Binder substitutions against a Streptomyces anti-sigma factor antagonist

The target is an anti-sigma factor antagonist from an unclassified Streptomyces.

Target sequence: MTERLSPTASPTLVPLPEPCGHVYRRNGRTVVALRDEIDIATAALIAPALDGATSAGSPHVVVDLTEVSFLDCSGLTLLCRARRRALDRDGRFWLVCDCPRILRLLRAGRLHDLFRPVATPDDAFGGQEAPGPQDGGTGASGP

Starting minibinder sequence: PSEEARREIELYRAHLRLIRDPLGLDVAEGERAIDEVERRHERGEIGAAEAIRRLADIARRVQAQ

Predicted complex (target, then binder):
């Protein structure tokens, strides 16, 4: 089966288990496209891929929630960790989400201004600047 | 009692409190279910892994409203 990871990305990318989604490279960014439900069990399966994607120097990471149907506190913790890891390494982090229930969850957790999610993957790739630590610090909280 | 299970119980309680008003959810049954998970774990009737699975199921049921 065709692997989606590229060995030329310098960082070691860890693949996702198939039910959880796919990791691939596009436009100089590592895309972690998640699928279905992100709860405590699947968060444990996803974490190595996100840690791998955020381990490079200056990682540019897109987490795509387009195919995600459920997210709870374990998923939020996972996303916050990935964002912090990327920014700590002088990288960038984009979140793709247009699901109204997930967006309301982000607002309830006071994370919407932190993540500033974009509606489509193309919005993450179309030259749009990721929210940087210098401007998006209001209400930031780690897991 | 497992420190991991205790931490997750606290995390899922906070989660239900956080989402109740913004999402308009009735969390009372879910909170009672978390209390029952805690009691059964403390009594040794379920292990830490089972307790954690039940916490995730409770959140899923509450959020499915």
């Amino acid at each position: 089966m065709t692997e989606r990871l590229s060995p030329t990305a310098s960082p070691t990318l860890v693949p996702l288990p198939e039910p959880c989604g796919h990791v691939y490279r596009r436009n100089g960014r590592t895309v972690v496209a998640l699928r279905d439900e992100i709860d405590i069990a699947t968060a444990a399966l996803i974490a190595p891929a996100l840690d791998g994607a955020t381990s490079a120097g200056s990682p540019h990471v897109v987490v795509d929630l387009t195919e995600v149907s459920f997210l709870d506190c374990s998923g939020l913790t996972l996303l916050c960790r990935a964002r912090r890891r990327a920014l700590d390494r002088d990288g960038r982090f984009w979140l793709v989400c247009d699901c109204p229930r997930i967006l309301r969850l982000l607002r309830a957790g006071r994370l919407h201004d932190l993540f500033r999610p974009v509606a489509t993957p193309d919005d993450a790739f179309g030259g749009q600047e990721a929210p940087g630590p210098q401007d998006g610090g209001t209400g930031a909280s780690g897991p | 009692p497992s420190e991991e299970a205790r931490r997750e119980i606290e995390l899922y309680r906070a989660h239900l409190r956080l989402i109740r008003d913004p999402l308009g959810l009735d969390v009372a049954e879910g909170e009672r279910a978390i209390d029952e998970v805690e009691r059964r774990h403390e009594r040794g009737e379920i292990g830490a892994a089972e307790a954690i699975r039940r916490l995730a199921d409770i959140a899923r049921r509450v959020q499915a409203q």

All structures and binding outcomes described here are computed predictions, not measurements.

Problem 1. Is predicted binding lost with E8I/H15Q in the binder's first helix?

Solution. Yes, it declines. Binder E8 originally rests against target I40, and binder H15 against target D72 and C73, but the variant has no reliable placement. Either substitution could be responsible. The starting design remains the parent sequence, on which the next trial builds.

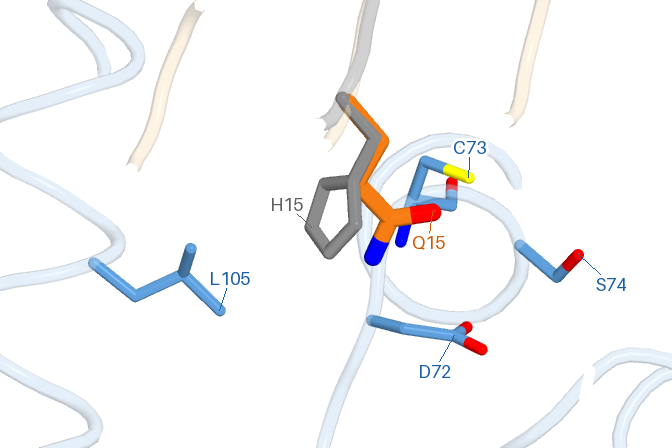
H15Q overlaid on the parent's pose near target D72, C73, S74 and L105, with the old side chain gray, the new one orange and target residues blue. Dashes in these pictures mark polar contacts in a single prediction; the text goes by what most predictions agree on, which may be fewer bonds.

Problem 2. Does L11T reduce how well the binder holds onto the target?

Solution. No, the predicted hold becomes far firmer. Both leucine and threonine touch target C73 from the first helix, so the contacts alone do not explain the gain. A smaller, more polar side chain may fit better here. L11T joins the parent sequence.

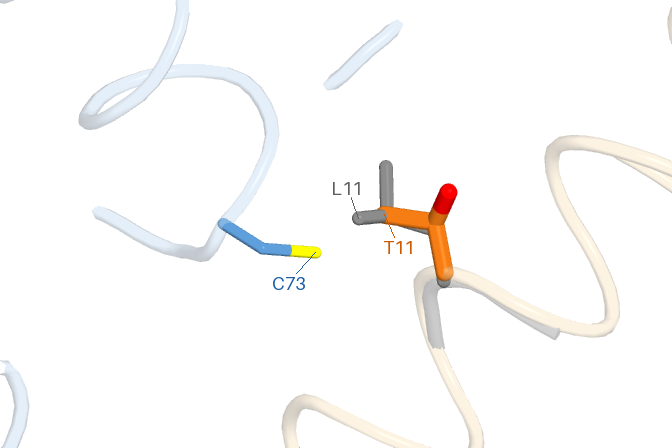
L11T beside target C73.

Problem 3. Should I prioritize Y12N/P22Q when choosing which binders to make?

Solution. No, predicted binding falls sharply. In the parent's first helix, Y12 hydrogen bonds to target D72 and S74 and lies against D72 and C73, while binder P22 meets target A108. The variant cannot be placed with confidence, and this trial does not separate the substitutions.

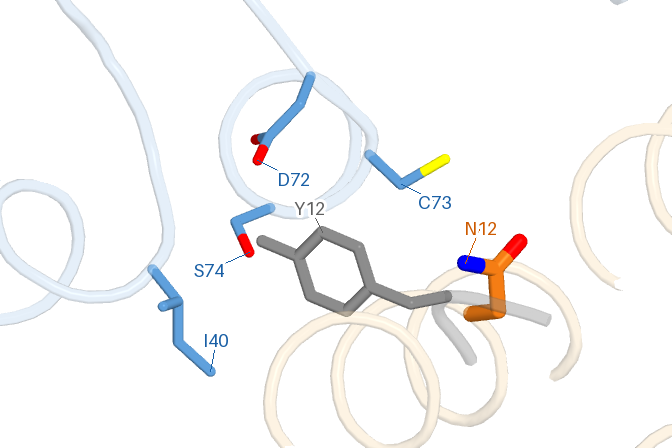
Y12N with target I40, D72, C73 and S74.

Problem 4. After Y12M/P22Y, how well does this binder bind?

Solution. Far less well, according to the prediction, and no dependable complex emerges. Methionine lacks the tyrosine hydroxyl for bonding to target D72 and S74, and a ring at binder position 22 might crowd target A108. Either could matter, and neither substitution is kept.

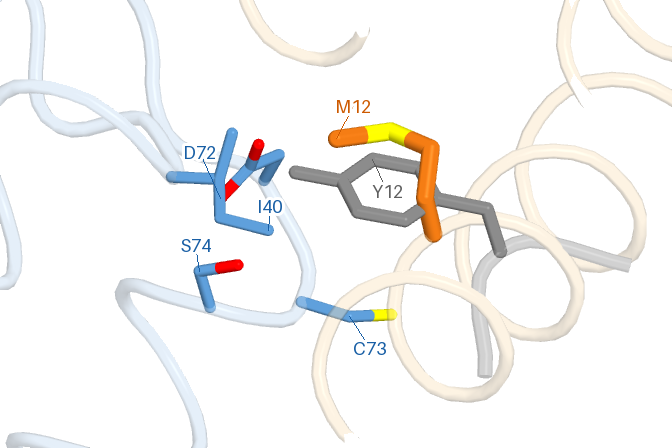
Y12M with target I40, D72, C73 and S74.

Problem 5. Would the L18A variant bind the target less well than the parent sequence?

Solution. No, it is predicted to bind about as well. Leucine in the first helix leans on target A108 and G109, whereas alanine only grazes A108. The fuller contact seems dispensable, but removing it brings no advantage, so L18 stays.

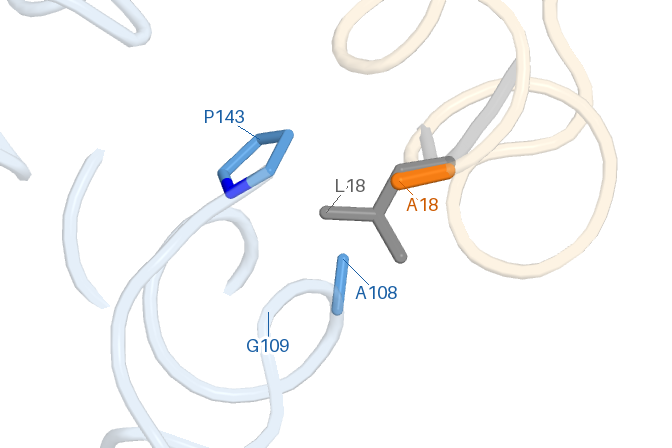
L18A near target A108, G109 and P143.

Problem 6. Is E8Q/P22K positive, negative, or null for affinity?

Solution. Positive, by prediction. Binder positions 8 and 22 still touch target I40 and A108, respectively. Elsewhere, binder H15 gains a hydrogen bond to the backbone of target C73 and a contact with target L105, suggesting that the first helix seats better. Neither substitution can be credited alone, and both enter the parent sequence.

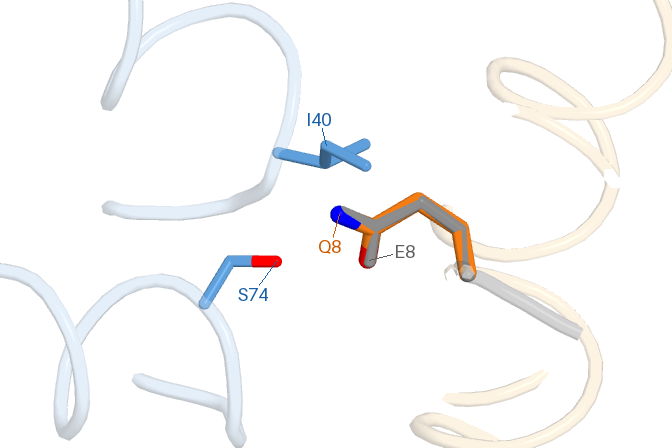
E8Q near target I40 and S74.

Problem 7. Is predicted binding lost with Q63S?

Solution. Yes, it declines steeply. From the binder's third helix, Q63 lies against target F70, hydrogen bonds to the backbone of target L71, and bonds through its own backbone to target R101. The serine variant has no settled position. Although polar, serine is probably too short to reach the target loop.

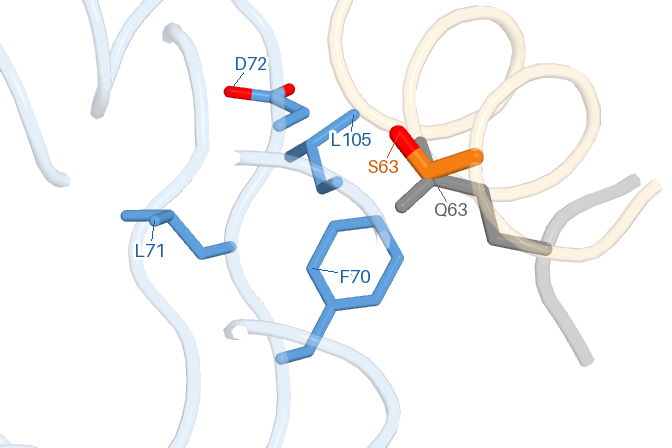
Q63S with target F70, L71, D72 and L105.

Problem 8. Does L18Q loosen the binder's hold on the target?

Solution. Yes, the modelled hold is greatly reduced. Glutamine only brushes target A108 and G109, where leucine sits snugly. Since alanine is tolerated in an earlier parent sequence, lost contact is unlikely to be the whole reason. A polar amide may be costly beside this nonpolar patch.

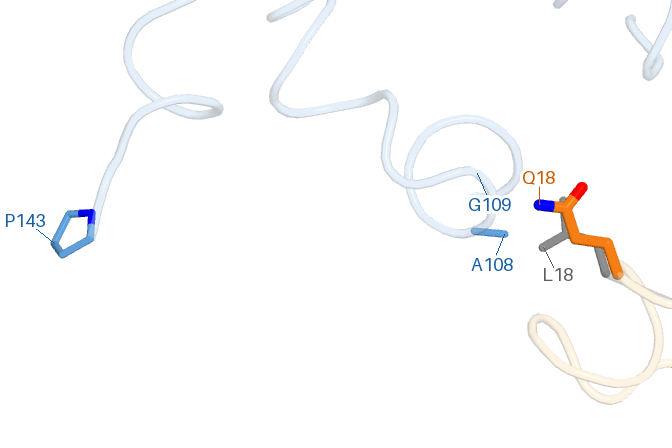
L18Q near target A108, G109 and P143.

Problem 9. Should H15D be a priority among the binders to make?

Solution. No, expected binding falls a long way. Binder H15 fits against target D72, C73 and L105 and hydrogen bonds to the C73 backbone, while the variant lacks a convincing bound arrangement. Aspartate removes the ring and probably brings negative charge too close to target D72.

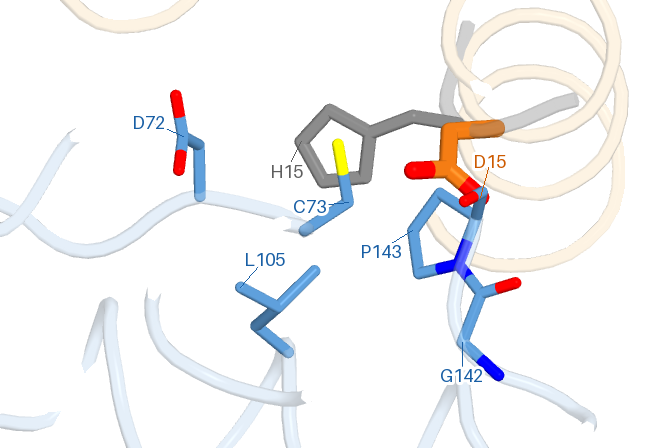
H15D overlaid on the parent's pose, with target D72, C73 and L105.

Problem 10. After R60F, how well does this binder bind?

Solution. It is predicted to bind much less well. In the parent's third helix, R60 forms a salt bridge with target D39 and rests on target F70. With phenylalanine, the binder's placement becomes uncertain. An aromatic ring might suit F70, but it offers no charge to pair with the acidic loop.

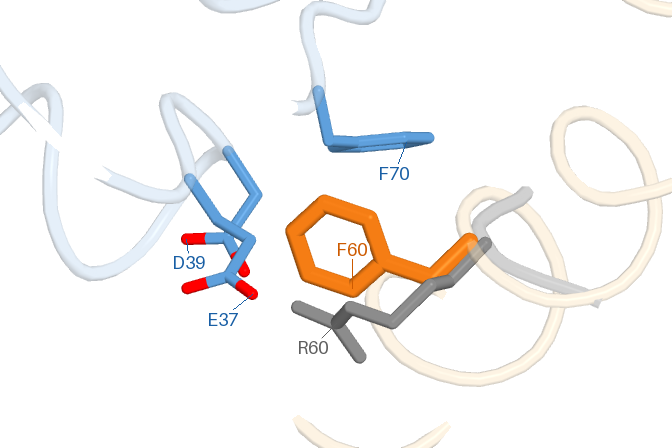
R60F overlaid on the parent's pose, with target E37, D39 and F70.

Problem 11. Would the Q63F variant bind less well than the parent sequence?

Solution. Yes, far less well in the prediction. No trustworthy arrangement replaces glutamine's contacts with target F70, L71 and R101. The phenylalanine side chain cannot hydrogen bond to the L71 backbone and may be too bulky for the site.

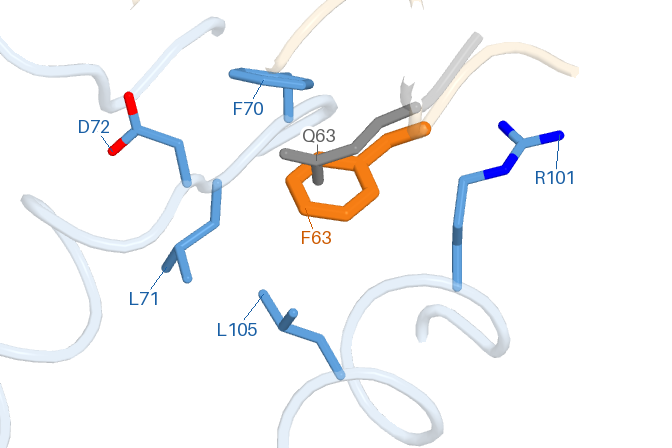
Q63F with target F70, L71, D72, R101 and L105.

Problem 12. Does A14G rate as positive, negative, or null for affinity?

Solution. Null, as computed. Neither alanine nor glycine makes a lasting target contact from this position in the first helix. Glycine tends to destabilize helices, but no clear cost appears here. The parent sequence keeps A14.

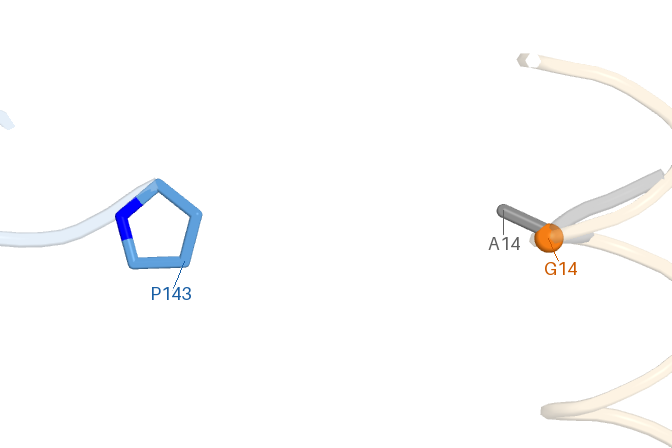
A14G with target P143.

Problem 13. Is predicted binding lost with Y12N alone?

Solution. Yes, it drops sharply. Binder Y12 lies against target I40, D72 and C73 and hydrogen bonds to D72 and S74, whereas the variant finds no clear docking position. Asparagine can form hydrogen bonds but probably lacks the necessary reach and surface. Here it is harmful without the P22Q that accompanies it in trial 3.

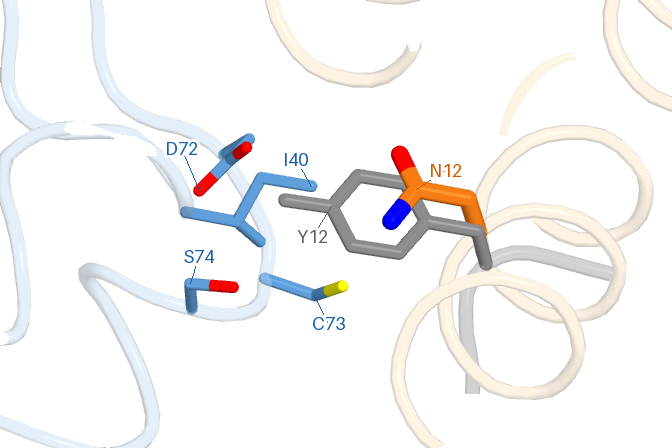
Y12N beside target I40, D72, C73 and S74.

Problem 14. Does A56R reduce the binder's grip on the target?

Solution. Yes, the predicted grip is much weaker. Alanine in the third helix sits against target D39. Arginine might seem a natural partner for that aspartate, yet the variant cannot be positioned reliably. The likely reason is too little room for a long side chain, whatever its charge.

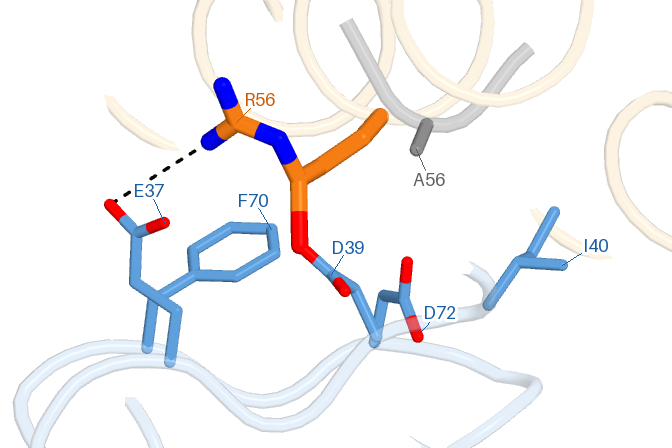
A56R with target E37, D39, I40, F70 and D72.

Problem 15. Should I prioritize Y12L when choosing binders?

Solution. No, computed binding falls heavily, and the bound arrangement is left undefined. Leucine offers nonpolar surface for target I40 and C73 but cannot reproduce tyrosine's hydrogen bonds to target D72 and S74. Taken with Y12N, this suggests that the site needs a large ring and a polar tip together.

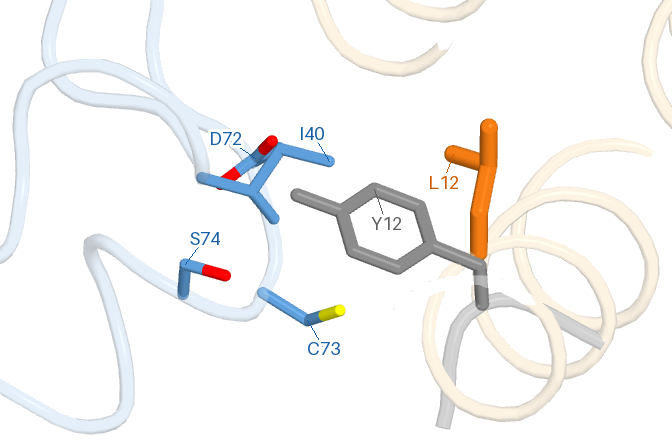
Y12L with target I40, D72, C73 and S74.

Problem 16. After A64E/Q65R at its C-terminal end, how well does this binder bind?

Solution. Less well than before, by prediction. Binder A64 skims target R101, and E64 skims both F70 and R101. Binder Q65 also lightly touches R101, while R65 has no persistent partner. Such faint contacts do not explain the decline or show which substitution causes it. Neither is kept.

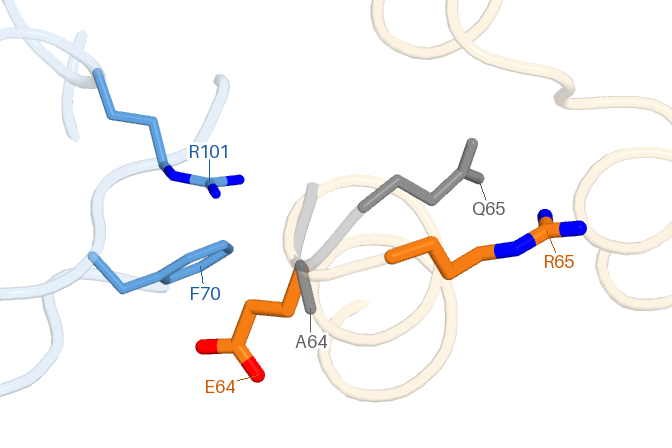
A64E/Q65R near target F70 and R101.

Problem 17. Would the K22Q variant bind less well than the parent sequence?

Solution. Yes, it is expected to bind far less well. Lysine and glutamine both lie against target A108, so the contacts leave the loss unexplained. Lysine's charge or longer nonpolar stem could matter, and K22 stays.

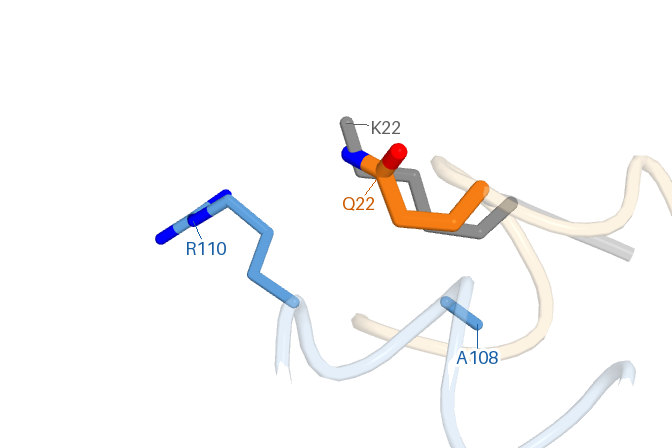
K22Q near target A108 and R110.

Problem 18. Is Q63L positive, negative, or null for affinity?

Solution. Strongly negative in the prediction, with no well-defined complex. Leucine is close to glutamine in size and could in principle cover target F70, but it has no amide to bond with the backbone of target L71. Alongside the serine and phenylalanine variants, this points to a need for both reach and hydrogen bonding.

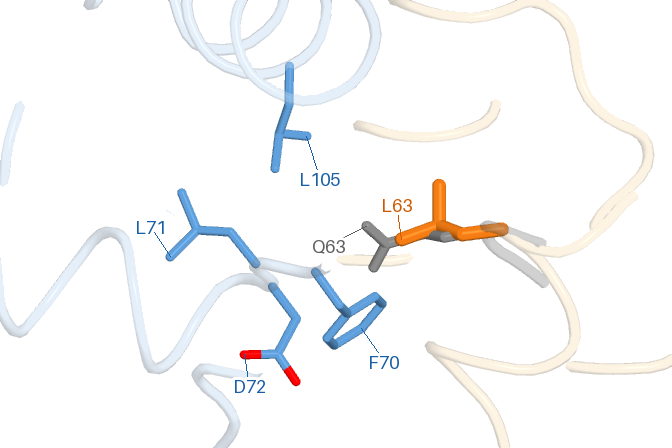
Q63L overlaid on the parent's pose, with target F70, L71, D72 and L105.

Problem 19. Is predicted binding lost with I52Y?

Solution. No, it improves. Both isoleucine and tyrosine meet target I40 from the binder's third helix. The partner is unchanged, but the broader ring may cover this hydrophobic side chain more fully. I52Y joins the parent sequence.

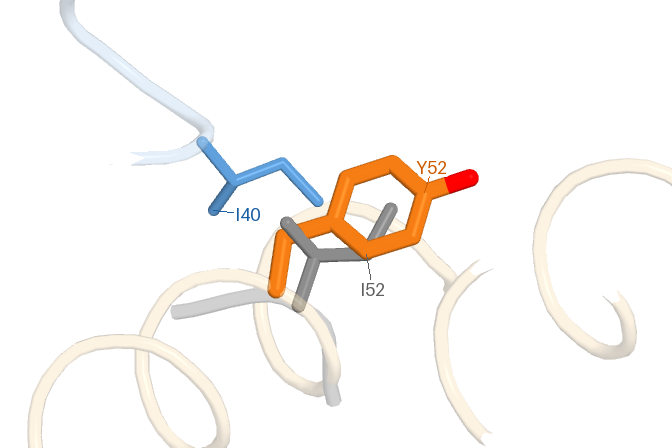
I52Y beside target I40.

The best design overall carries E8Q/L11T/P22K/I52Y and is predicted to bind far better than the starting design, with a confidently modelled interface.

Final sequence: PSEEARRQIETYRAHLRLIRDKLGLDVAEGERAIDEVERRHERGEIGAAEAYRRLADIARRVQAQ

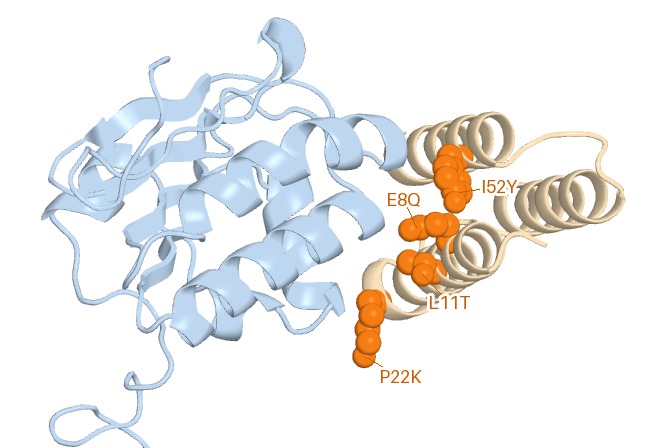
The whole final complex, with the target pale blue, the binder pale orange and the side chains that differ from the start as orange spheres.

The predictions favor a binder whose first helix meets target D72, C73 and S74 with rings that can also hydrogen bond: tyrosine at position 12 and histidine at 15. Beside them, threonine at 11 does much better than leucine against target C73. Glutamine at 8 and lysine at 22 are favored as a pair, although binder K22 lies near the like charge of target R110. Binder L18 and L23 provide nonpolar contact around target A108, and alanine appears acceptable at 18.

On the third helix, the predictions favor tyrosine at 52 against target I40 and a small residue at 56 against target D39. They also favor arginine at 60 by the acidic loop, where it pairs with target E37 in the final complex, and glutamine at 63 to reach the backbone of target L71.

The substitutions to avoid, on these predictions, are asparagine or leucine at binder position 12, aspartate at 15, glutamine at 18 or 22, arginine at 56, phenylalanine at 60, a short or purely hydrophobic side chain at 63, and the A64E/Q65R pair.